Student: The target is a PRC-barrel domain-containing protein: MQYYPDFEQEDAQIGLVRLSCVTYQLADGQPDAMGWQVADMEGVIFGTVSDMLADAGSGQIVFVAIKDEESHKVSLVPVEGMYLDISHALVVVPALESDVLDSPDFTENVVDVMPFVEYWLNLARAQSG

The starting minibinder is: LSERERQSGKERLSPEQRKEIGKALEPQYKALYRKRVAAGADPEEELALLTYQFAAFMGGLPEAVEAFKREVLA

Predicted structure:
């Protein structure tokens, strides 16, 4: 899935852009998942999409920010492996709600996403055995 | 109590919804496996990961899991 952010940025070192902070244009036929419900890999609906992070160079979405309904914690989840169900305005993630809640907190002060990348890589290694 | 019972106060997708979504996910997961292996991922580790994720979503249906593995390895 790809978005075309309409922005002119200072030289960003990591190249990720929060779509909630800019004017952006979706690729033709791509759904805007902002505000959609989120279900975990067992079908438990636990949160909503609060933001999306795009690579500035390619315009591709790489993370979805998910706000937990009960705790209000915001987590970054990799877009790869997600399913977007347009007819139900629903995102399904390939992780348990508990694993999403255990991930690092995504706050306005985050400037480096490597801790999130490392968390999800380590989780995938544990799942693959 | 199971993890599902501890989450009993939350809305859940029905078994029918999970099956429909699983059918839509299968070609996406096959493509993801092939993409990652072509990019250098270890085939055995990647198959185990994606099979785990697919099986969990399908509620552990053995027939769907075996069909997925067969199609991915073809």
């Amino acid at each position: 899935m790809q978005y075309y952010p309409d922005f002119e940025q200072e030289d960003a070192q990591i190249g990720l852009v929060r779509l909630s902070c800019v004017t952006y244009q979706l690729a033709d036929g791509q759904p805007d998942a902002m505000g959609w419900q989120v279900a975990d890999m067992e079908g438990v609906i636990f949160g909503t999409v609060s933001d999306m992070l795009a690579d500035a160079g390619s315009g591709q979405i790489v993370f979805v920010a998910i706000k937990d309904e009960e705790s209000h914690k915001v987590s970054l989840v990799p877009v790869e492996g997600m399913y977007l169900d347009i007819s139900h305005a629903l995102v399904v993630v390939p992780a348990l709600e508990s694993d999403v809640l255990d991930s690092p907190d995504f706050t306005e002060n985050v400037v480096d996403v490597m801790p999130f990348v490392e968390y999800w890589l380590n989780l995938a290694r544990a799942q693959s055995g | 109590l199971s993890e599902r019972e501890r989450q009993s106060g939350k809305e859940r997708l029905s078994p029918e919804q999970r099956k429909e979504i699983g059918k839509a996910l299968e070609p996406q997961y096959k493509a993801l496996y092939r993409k990652r292996v072509a990019a250098g991922a270890d085939p055995e580790e990647e198959l185990a990961l994606l099979t785990y994720q697919f099986a969990a979503f399908m509620g552990g249906l053995p027939e769907a899991v075996e069909a997925f593995k067969r199609e991915v390895l073809a």

Tutor: All the structures and outcomes here are model predictions, and none has been checked by experiment.

Student: Binder R18 lies against target E42 and hydrogen-bonds to its backbone, while binder L49 packs against target A124, Q127 and S128. Is binding worse or better with R18→P and L49→K together?

Tutor: Far worse, by prediction, with no reliable bound structure. Proline cannot make arginine's hydrogen bond, and lysine puts charge into a packing site, so either could be responsible.

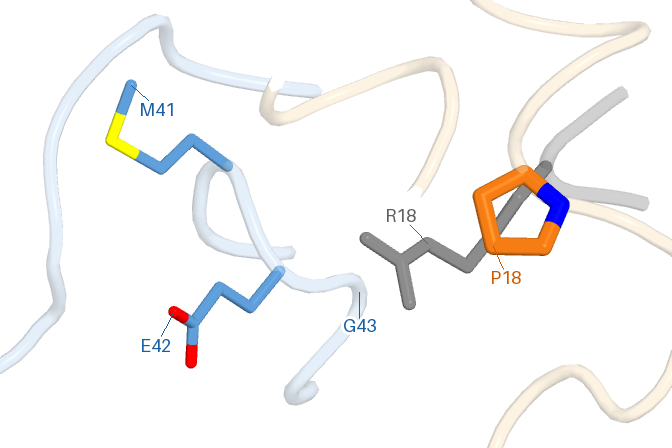
R18→P overlaid on the reference pose near target M41, E42 and G43, with the old side chain gray, the new one orange and target residues blue. Dashes in these pictures mark polar contacts in a single prediction; a bond that most other predictions lack is treated as absent in the text.

Student: Binder loop residue L13 nestles among target A39, G43, I45 and L90, sharing a backbone hydrogen bond with G43. Would L13→H tighten or loosen the grip?

Tutor: Loosen it greatly, the model says, and it finds no convincing placement. A polar ring probably suits this greasy patch poorly.

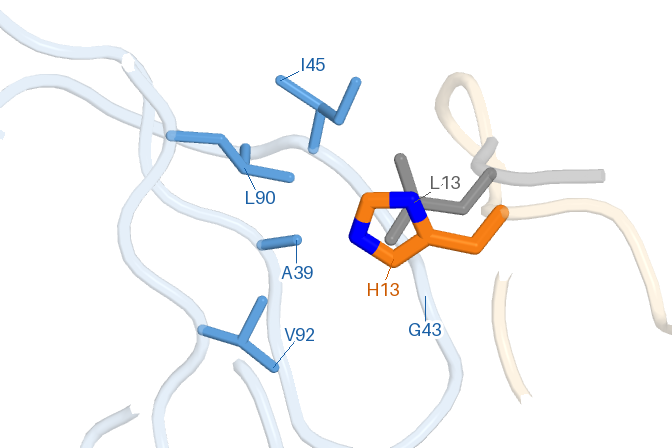
L13→H overlaid on the reference pose, with target A39, G43, I45 and L90.

Student: Q53, in binder helix 3, touches target M41 and P94 and hydrogen-bonds to the P94 backbone. Would the Q53→W mutant be preferred over the reference?

Tutor: Yes, it is predicted to bind better and becomes the reference. Tryptophan trades that bond for one to target Q127, keeps M41 and P94, and reaches G81. Its broad ring likely covers this nonpolar surface more fully.

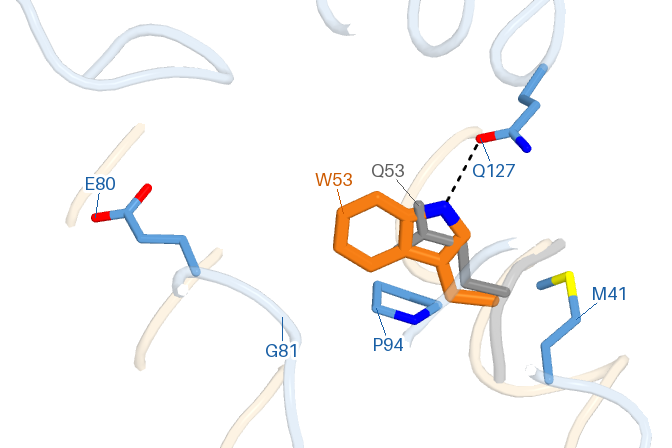
Q53→W with target M41, G81, P94 and Q127.

Student: L25, in binder helix 2, rests on target Y83. Is binding worse or better with L25→Q?

Tutor: Predicted binding is worse. Glutamine keeps Y83 and bonds to the target's G81 backbone, but binder R18 loses its bond to target E42, and binder F57 its packing on target M41. Those losses may outweigh the gain.

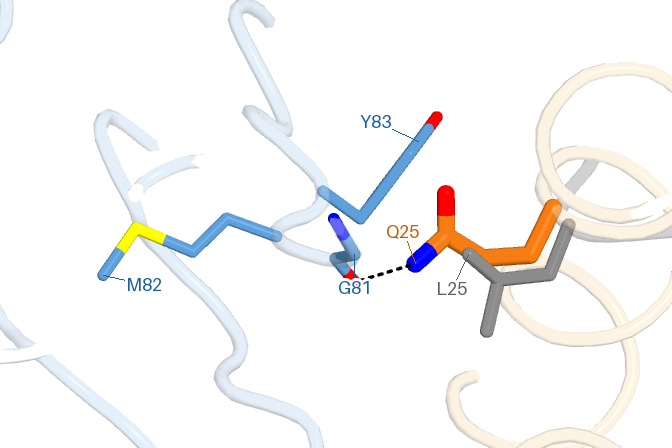
L25→Q with target G81, M82 and Y83.

Student: Binder Y52 sits against target M41 and Q127. Would Y52→W tighten or loosen the grip?

Tutor: Loosen it, in the prediction. The partners stay the same and binder E45 gains a salt bridge to target R125, but binder W53 loses its bond to Q127. The larger ring may disturb its neighbor.

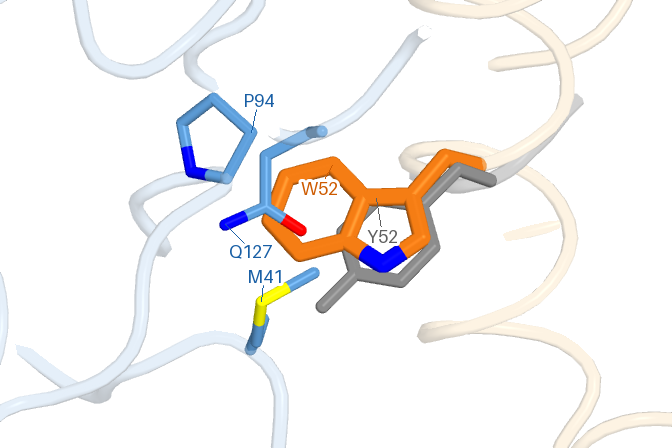
Y52→W with target M41, P94 and Q127.

Student: Binder L49 currently packs against target A124 and Q127. Would the L49→D mutant be preferred?

Tutor: No, the reference is expected to bind better. Aspartate only grazes Q127, and binder A48 comes off target S128. A short, charged side chain seems a poor cover for this target helix.

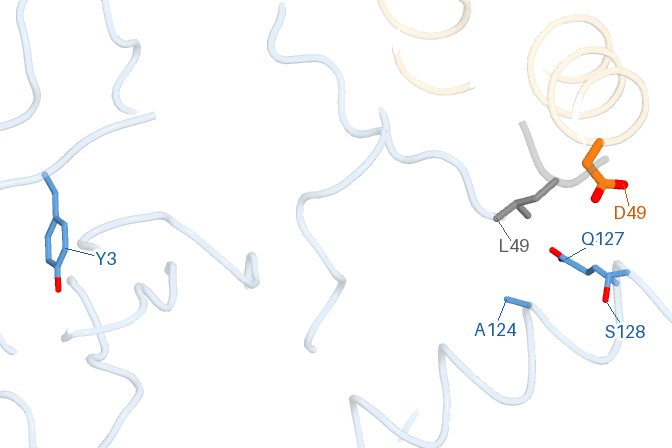
L49→D with target A124, Q127 and S128.

Student: Back at binder L13, among target A39, G43, I45 and L90, is binding worse or better with L13→R?

Tutor: Much worse in the model, which cannot settle on a complex. Arginine probably brings charge and excess length to a patch that suits leucine.

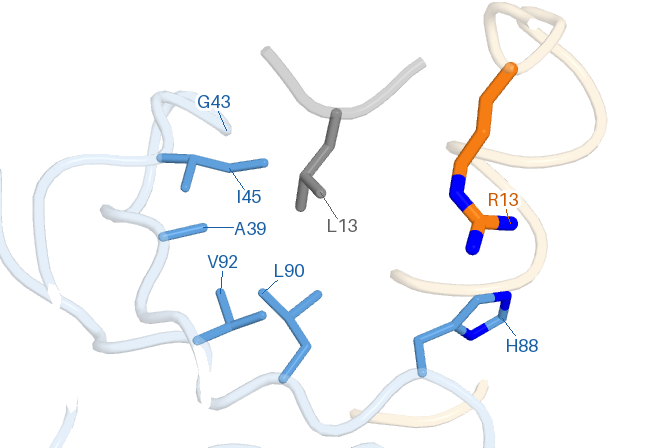
L13→R overlaid on the reference pose, with target A39, G43, I45 and L90.

Student: Would L49→A, at the binder's contact with target A124 and Q127, tighten or loosen the grip?

Tutor: It is predicted to loosen it. Alanine merely brushes target S128. Since it is uncharged, the position apparently needs leucine's reach.

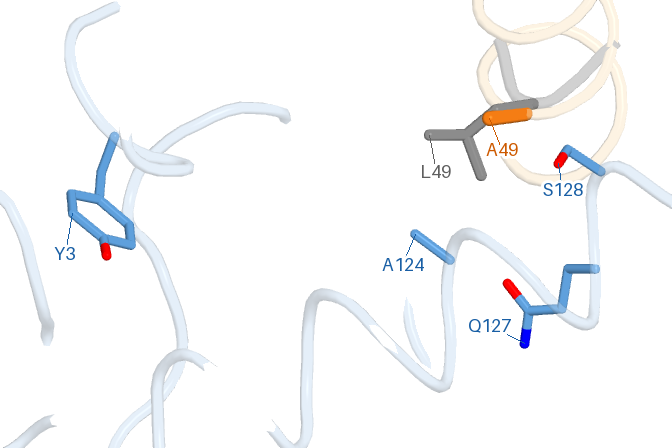
L49→A with target A124, Q127 and S128.

Student: L32, in binder helix 2, has only glancing contact with target E80 and G81. Would the L32→R mutant be preferred?

Tutor: No, computed binding is far poorer, with no trustworthy arrangement. Arginine near a glutamate looks attractive, but binder K35 and R36 already pair with E80, and another long side chain might crowd them.

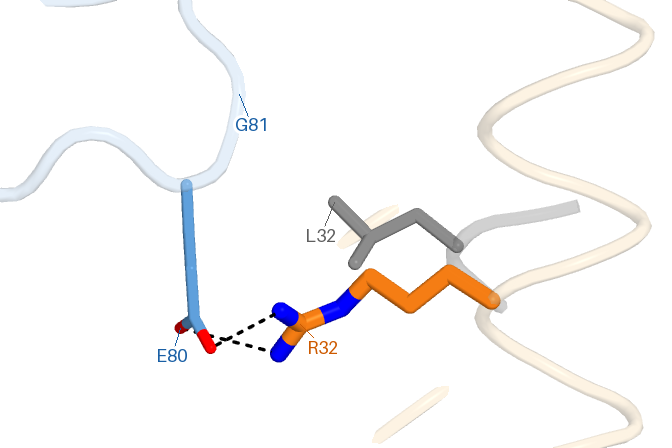
L32→R with target E80 and G81.

Student: Binder K10 lies against target V44 and E70 and forms a salt bridge with E97. Binder W53 covers target M41, G81 and P94 and bonds to Q127. Is binding worse or better with K10→H plus W53→L?

Tutor: Far worse, the prediction says. Histidine contacts only E70, with a hydrogen bond, and leucine keeps only P94. Both sites lose contacts, so the blame cannot be divided.

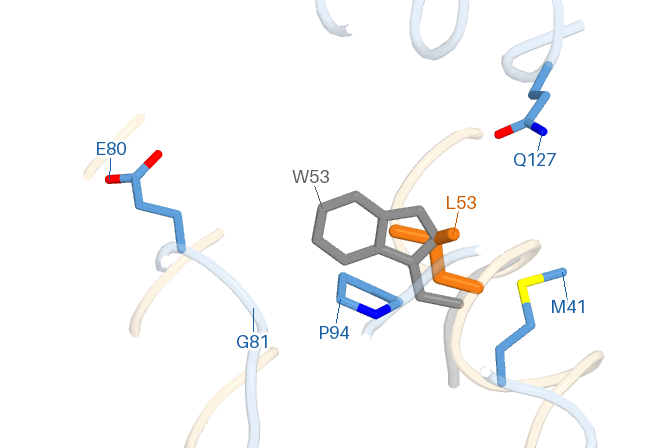
W53→L with target M41, G81, P94 and Q127.

Student: F57, in binder helix 3, packs against target M41 and V92. Would F57→M tighten or loosen the grip?

Tutor: Tighten it, as modelled, and this mutant becomes the reference. Methionine touches the same two residues, so the contacts don't explain the gain. Its flexible chain may simply fit more comfortably.

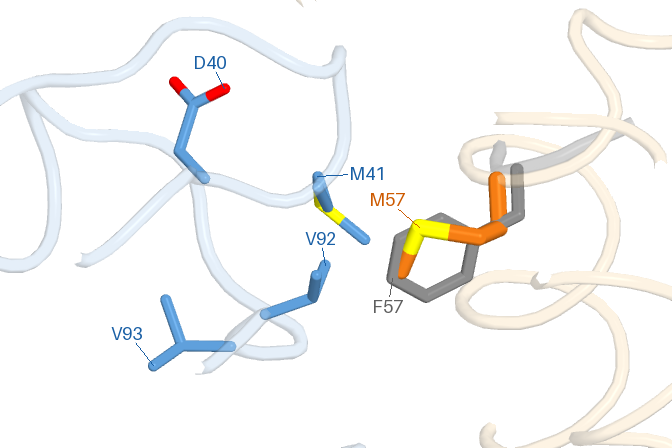
F57→M with target M41 and V92.

Student: Binder L32 still just skims target E80 and G81. Would the L32→Y mutant be preferred?

Tutor: No, the reference is predicted to bind much better. Tyrosine settles against E80, but binder K35 and R36 both lose their salt bridges to it. As with arginine, extra bulk probably interferes with those pairs.

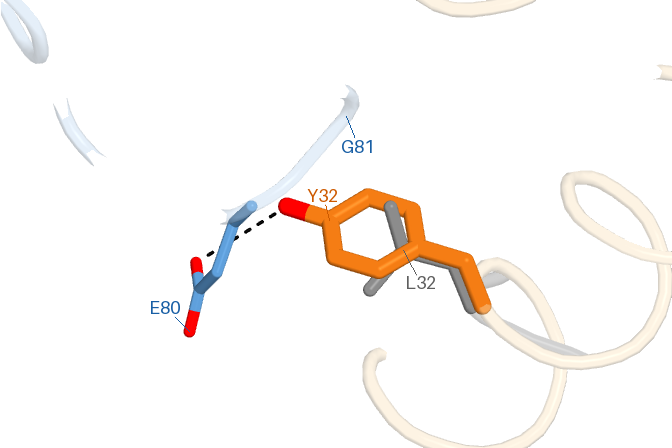
L32→Y with target E80 and G81.

Student: Binder L13 occupies the patch around target I45 and L90, and binder E45 grazes target S128. Is binding worse or better with L13→N and E45→T?

Tutor: Far worse by computation, with no dependable pose. Another polar replacement for L13 is the likelier cause, though this pair doesn't isolate it.

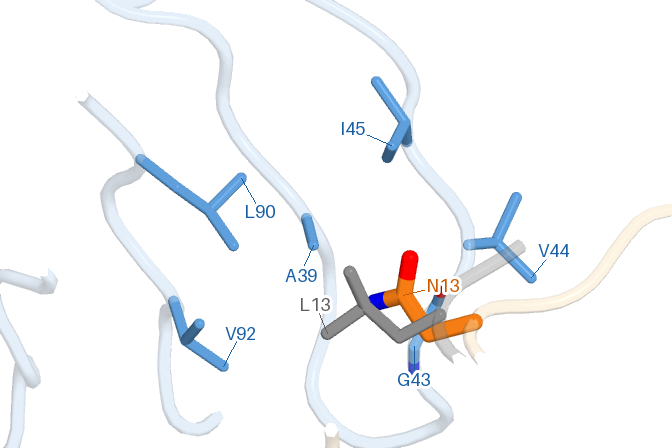
L13→N overlaid on the reference pose, with target A39, G43, I45 and L90.

Student: E20, in binder helix 2, has no lasting contact with the target. Would E20→R tighten or loosen the grip?

Tutor: The model expects it to tighten, so it is carried forward. Arginine forms a salt bridge with target D85, and binder I21 gains packing on target V92. Reversing the charge likely turns an acidic neighbor into a partner.

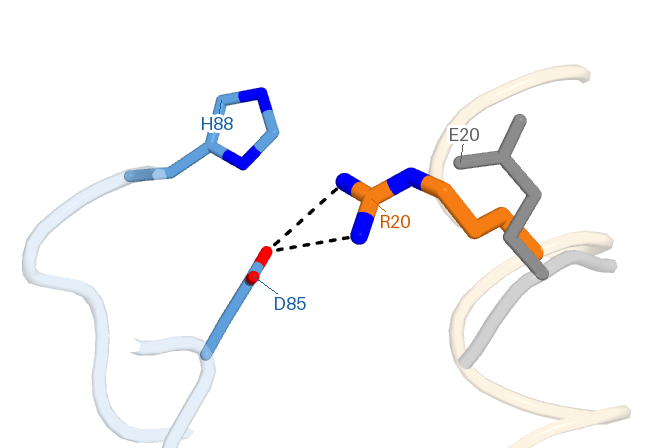
E20→R with target D85 and H88.

Student: E71, in binder helix 4, also makes no steady target contact. Would the E71→I mutant be preferred?

Tutor: No, predicted binding is better for the reference. Isoleucine doesn't engage the target either, so the contacts offer no explanation.

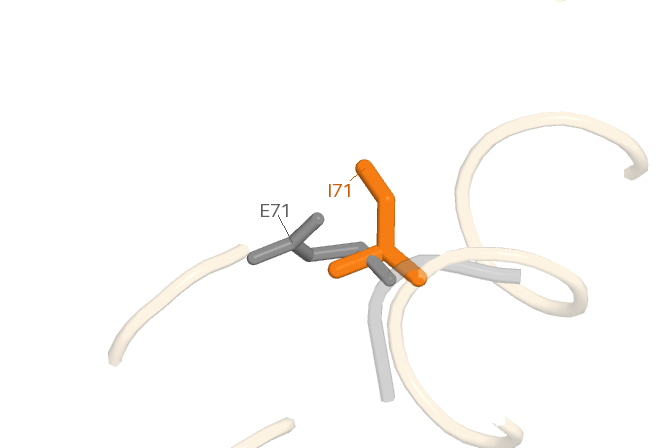
E71→I, with no target residue near enough to draw.

Student: Binder K10 now touches target V44 and forms salt bridges with E70 and E97, and binder L25 rests on target Y83. Is binding worse or better with K10→R and L25→Q?

Tutor: Better, by prediction, and both enter the reference. Arginine keeps lysine's partners, adds a salt bridge to target D68, and packs on target F46 while bonding to its backbone. Glutamine stays on Y83, though binder Y29 and W53 lose their bonds to target G81 and Q127. Arginine's broad charged tip plausibly drives the gain, since L25→Q alone fared worse in an earlier reference, but K10→R is not isolated here.

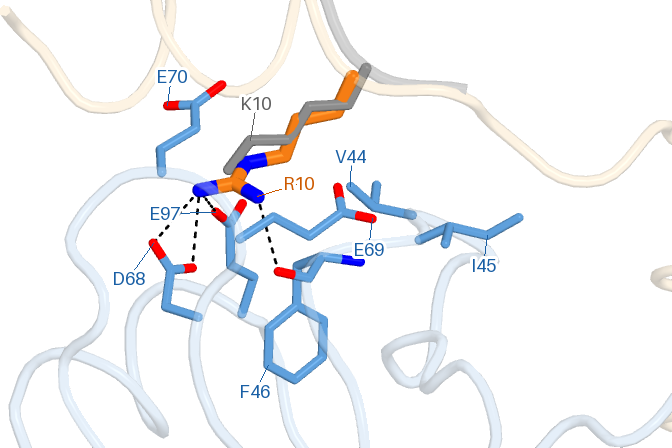
K10→R with target V44, F46, D68, E70 and E97.

Student: E3, in binder helix 1, stays clear of the target, while binder R20 pairs with target D85. Would E3→D with R20→H tighten or loosen the grip?

Tutor: Loosen it, according to the model. Neither new residue holds a target contact. The lost salt bridge is the likely cause, histidine being shorter and mostly neutral, though E3→D could contribute.

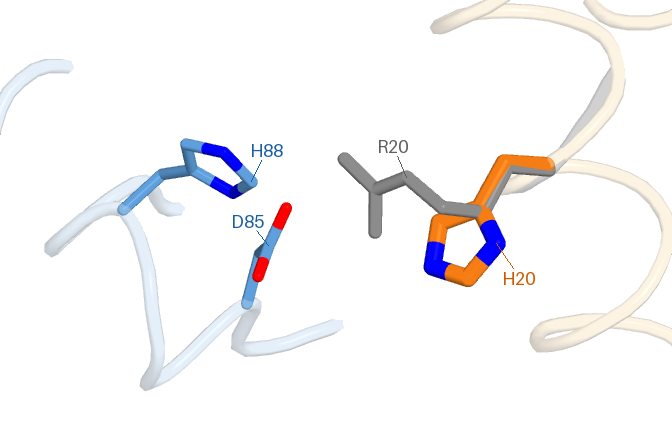
R20→H with target D85 and H88.

Student: Y29, in binder helix 2, lightly touches target G81 and P94. Would the Y29→L mutant be preferred?

Tutor: No, the reference should bind better, as computed. Leucine loses those contacts, although binder R10 gains a salt bridge to target E69 and binder Q25 a bond to the target's G81 backbone. Tyrosine's reach may matter more than its light touch suggests.

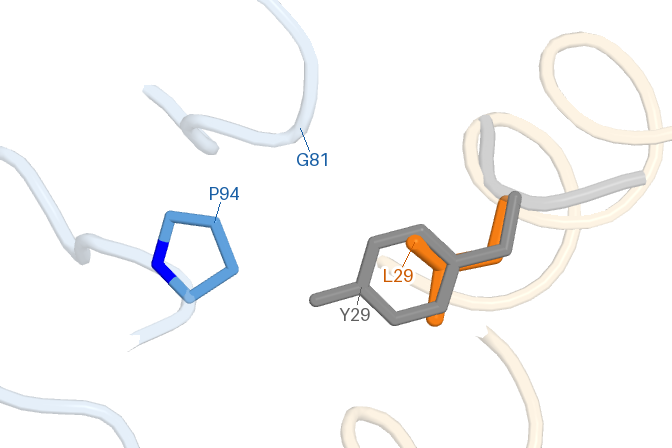
Y29→L with target G81 and P94.

Student: Binder R18 still lies against target E42 and bonds to its backbone. Is binding worse or better with R18→Y?

Tutor: Far worse in the prediction, with no credible complex. Tyrosine probably cannot reproduce that bond, and it offers no positive charge beside the glutamate.

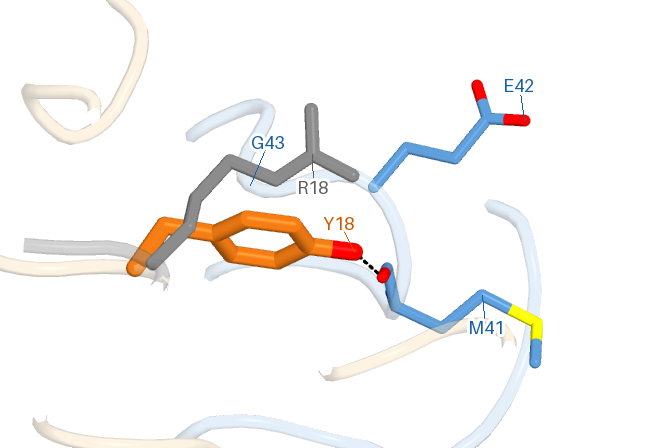
R18→Y overlaid on the reference pose, with target M41, E42 and G43.

Student: Which design comes out best overall?

Tutor: The one carrying K10→R, E20→R, L25→Q, Q53→W and F57→M. It is predicted to bind far better than the start, with a confidently modelled interface.

Its sequence is: LSERERQSGRERLSPEQRKRIGKAQEPQYKALYRKRVAAGADPEEELALLTYWFAAMMGGLPEAVEAFKREVLA

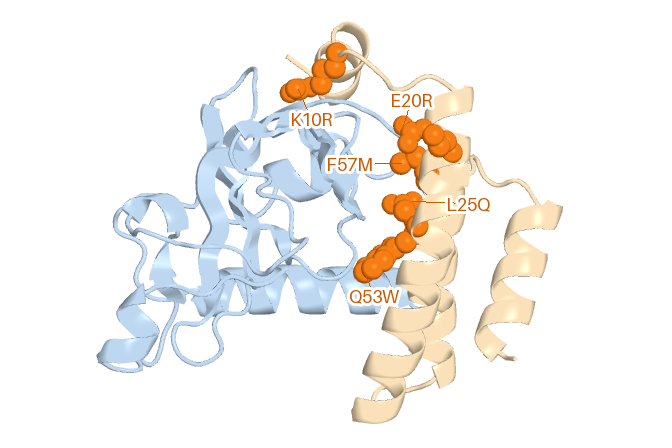
The final complex, with the target pale blue, the binder pale orange and side chains that differ from the start as orange spheres.

Student: What does this target want from a binder?

Tutor: The predictions favor nonpolar packing supported by well-placed positive charges. On the binder, that means leucine at 13 for the patch around target I45 and L90, and leucine at 49 against target A124 and Q127. Around target M41, they favor tyrosine at 52, tryptophan at 53 and methionine at 57.

For the target's acidic sites, they favor binder arginines at 18 beside E42, at 20 beside D85 and probably at 10 among D68, E70 and E97. Binder K35 and R36 should stay free to reach target E80, with tyrosine kept at 29.

They disfavor polar or charged residues at binder position 13, short side chains at 49, extra bulk at 32 or 52, and replacing R18. A new contact can cost others, so the whole interface needs checking after each substitution.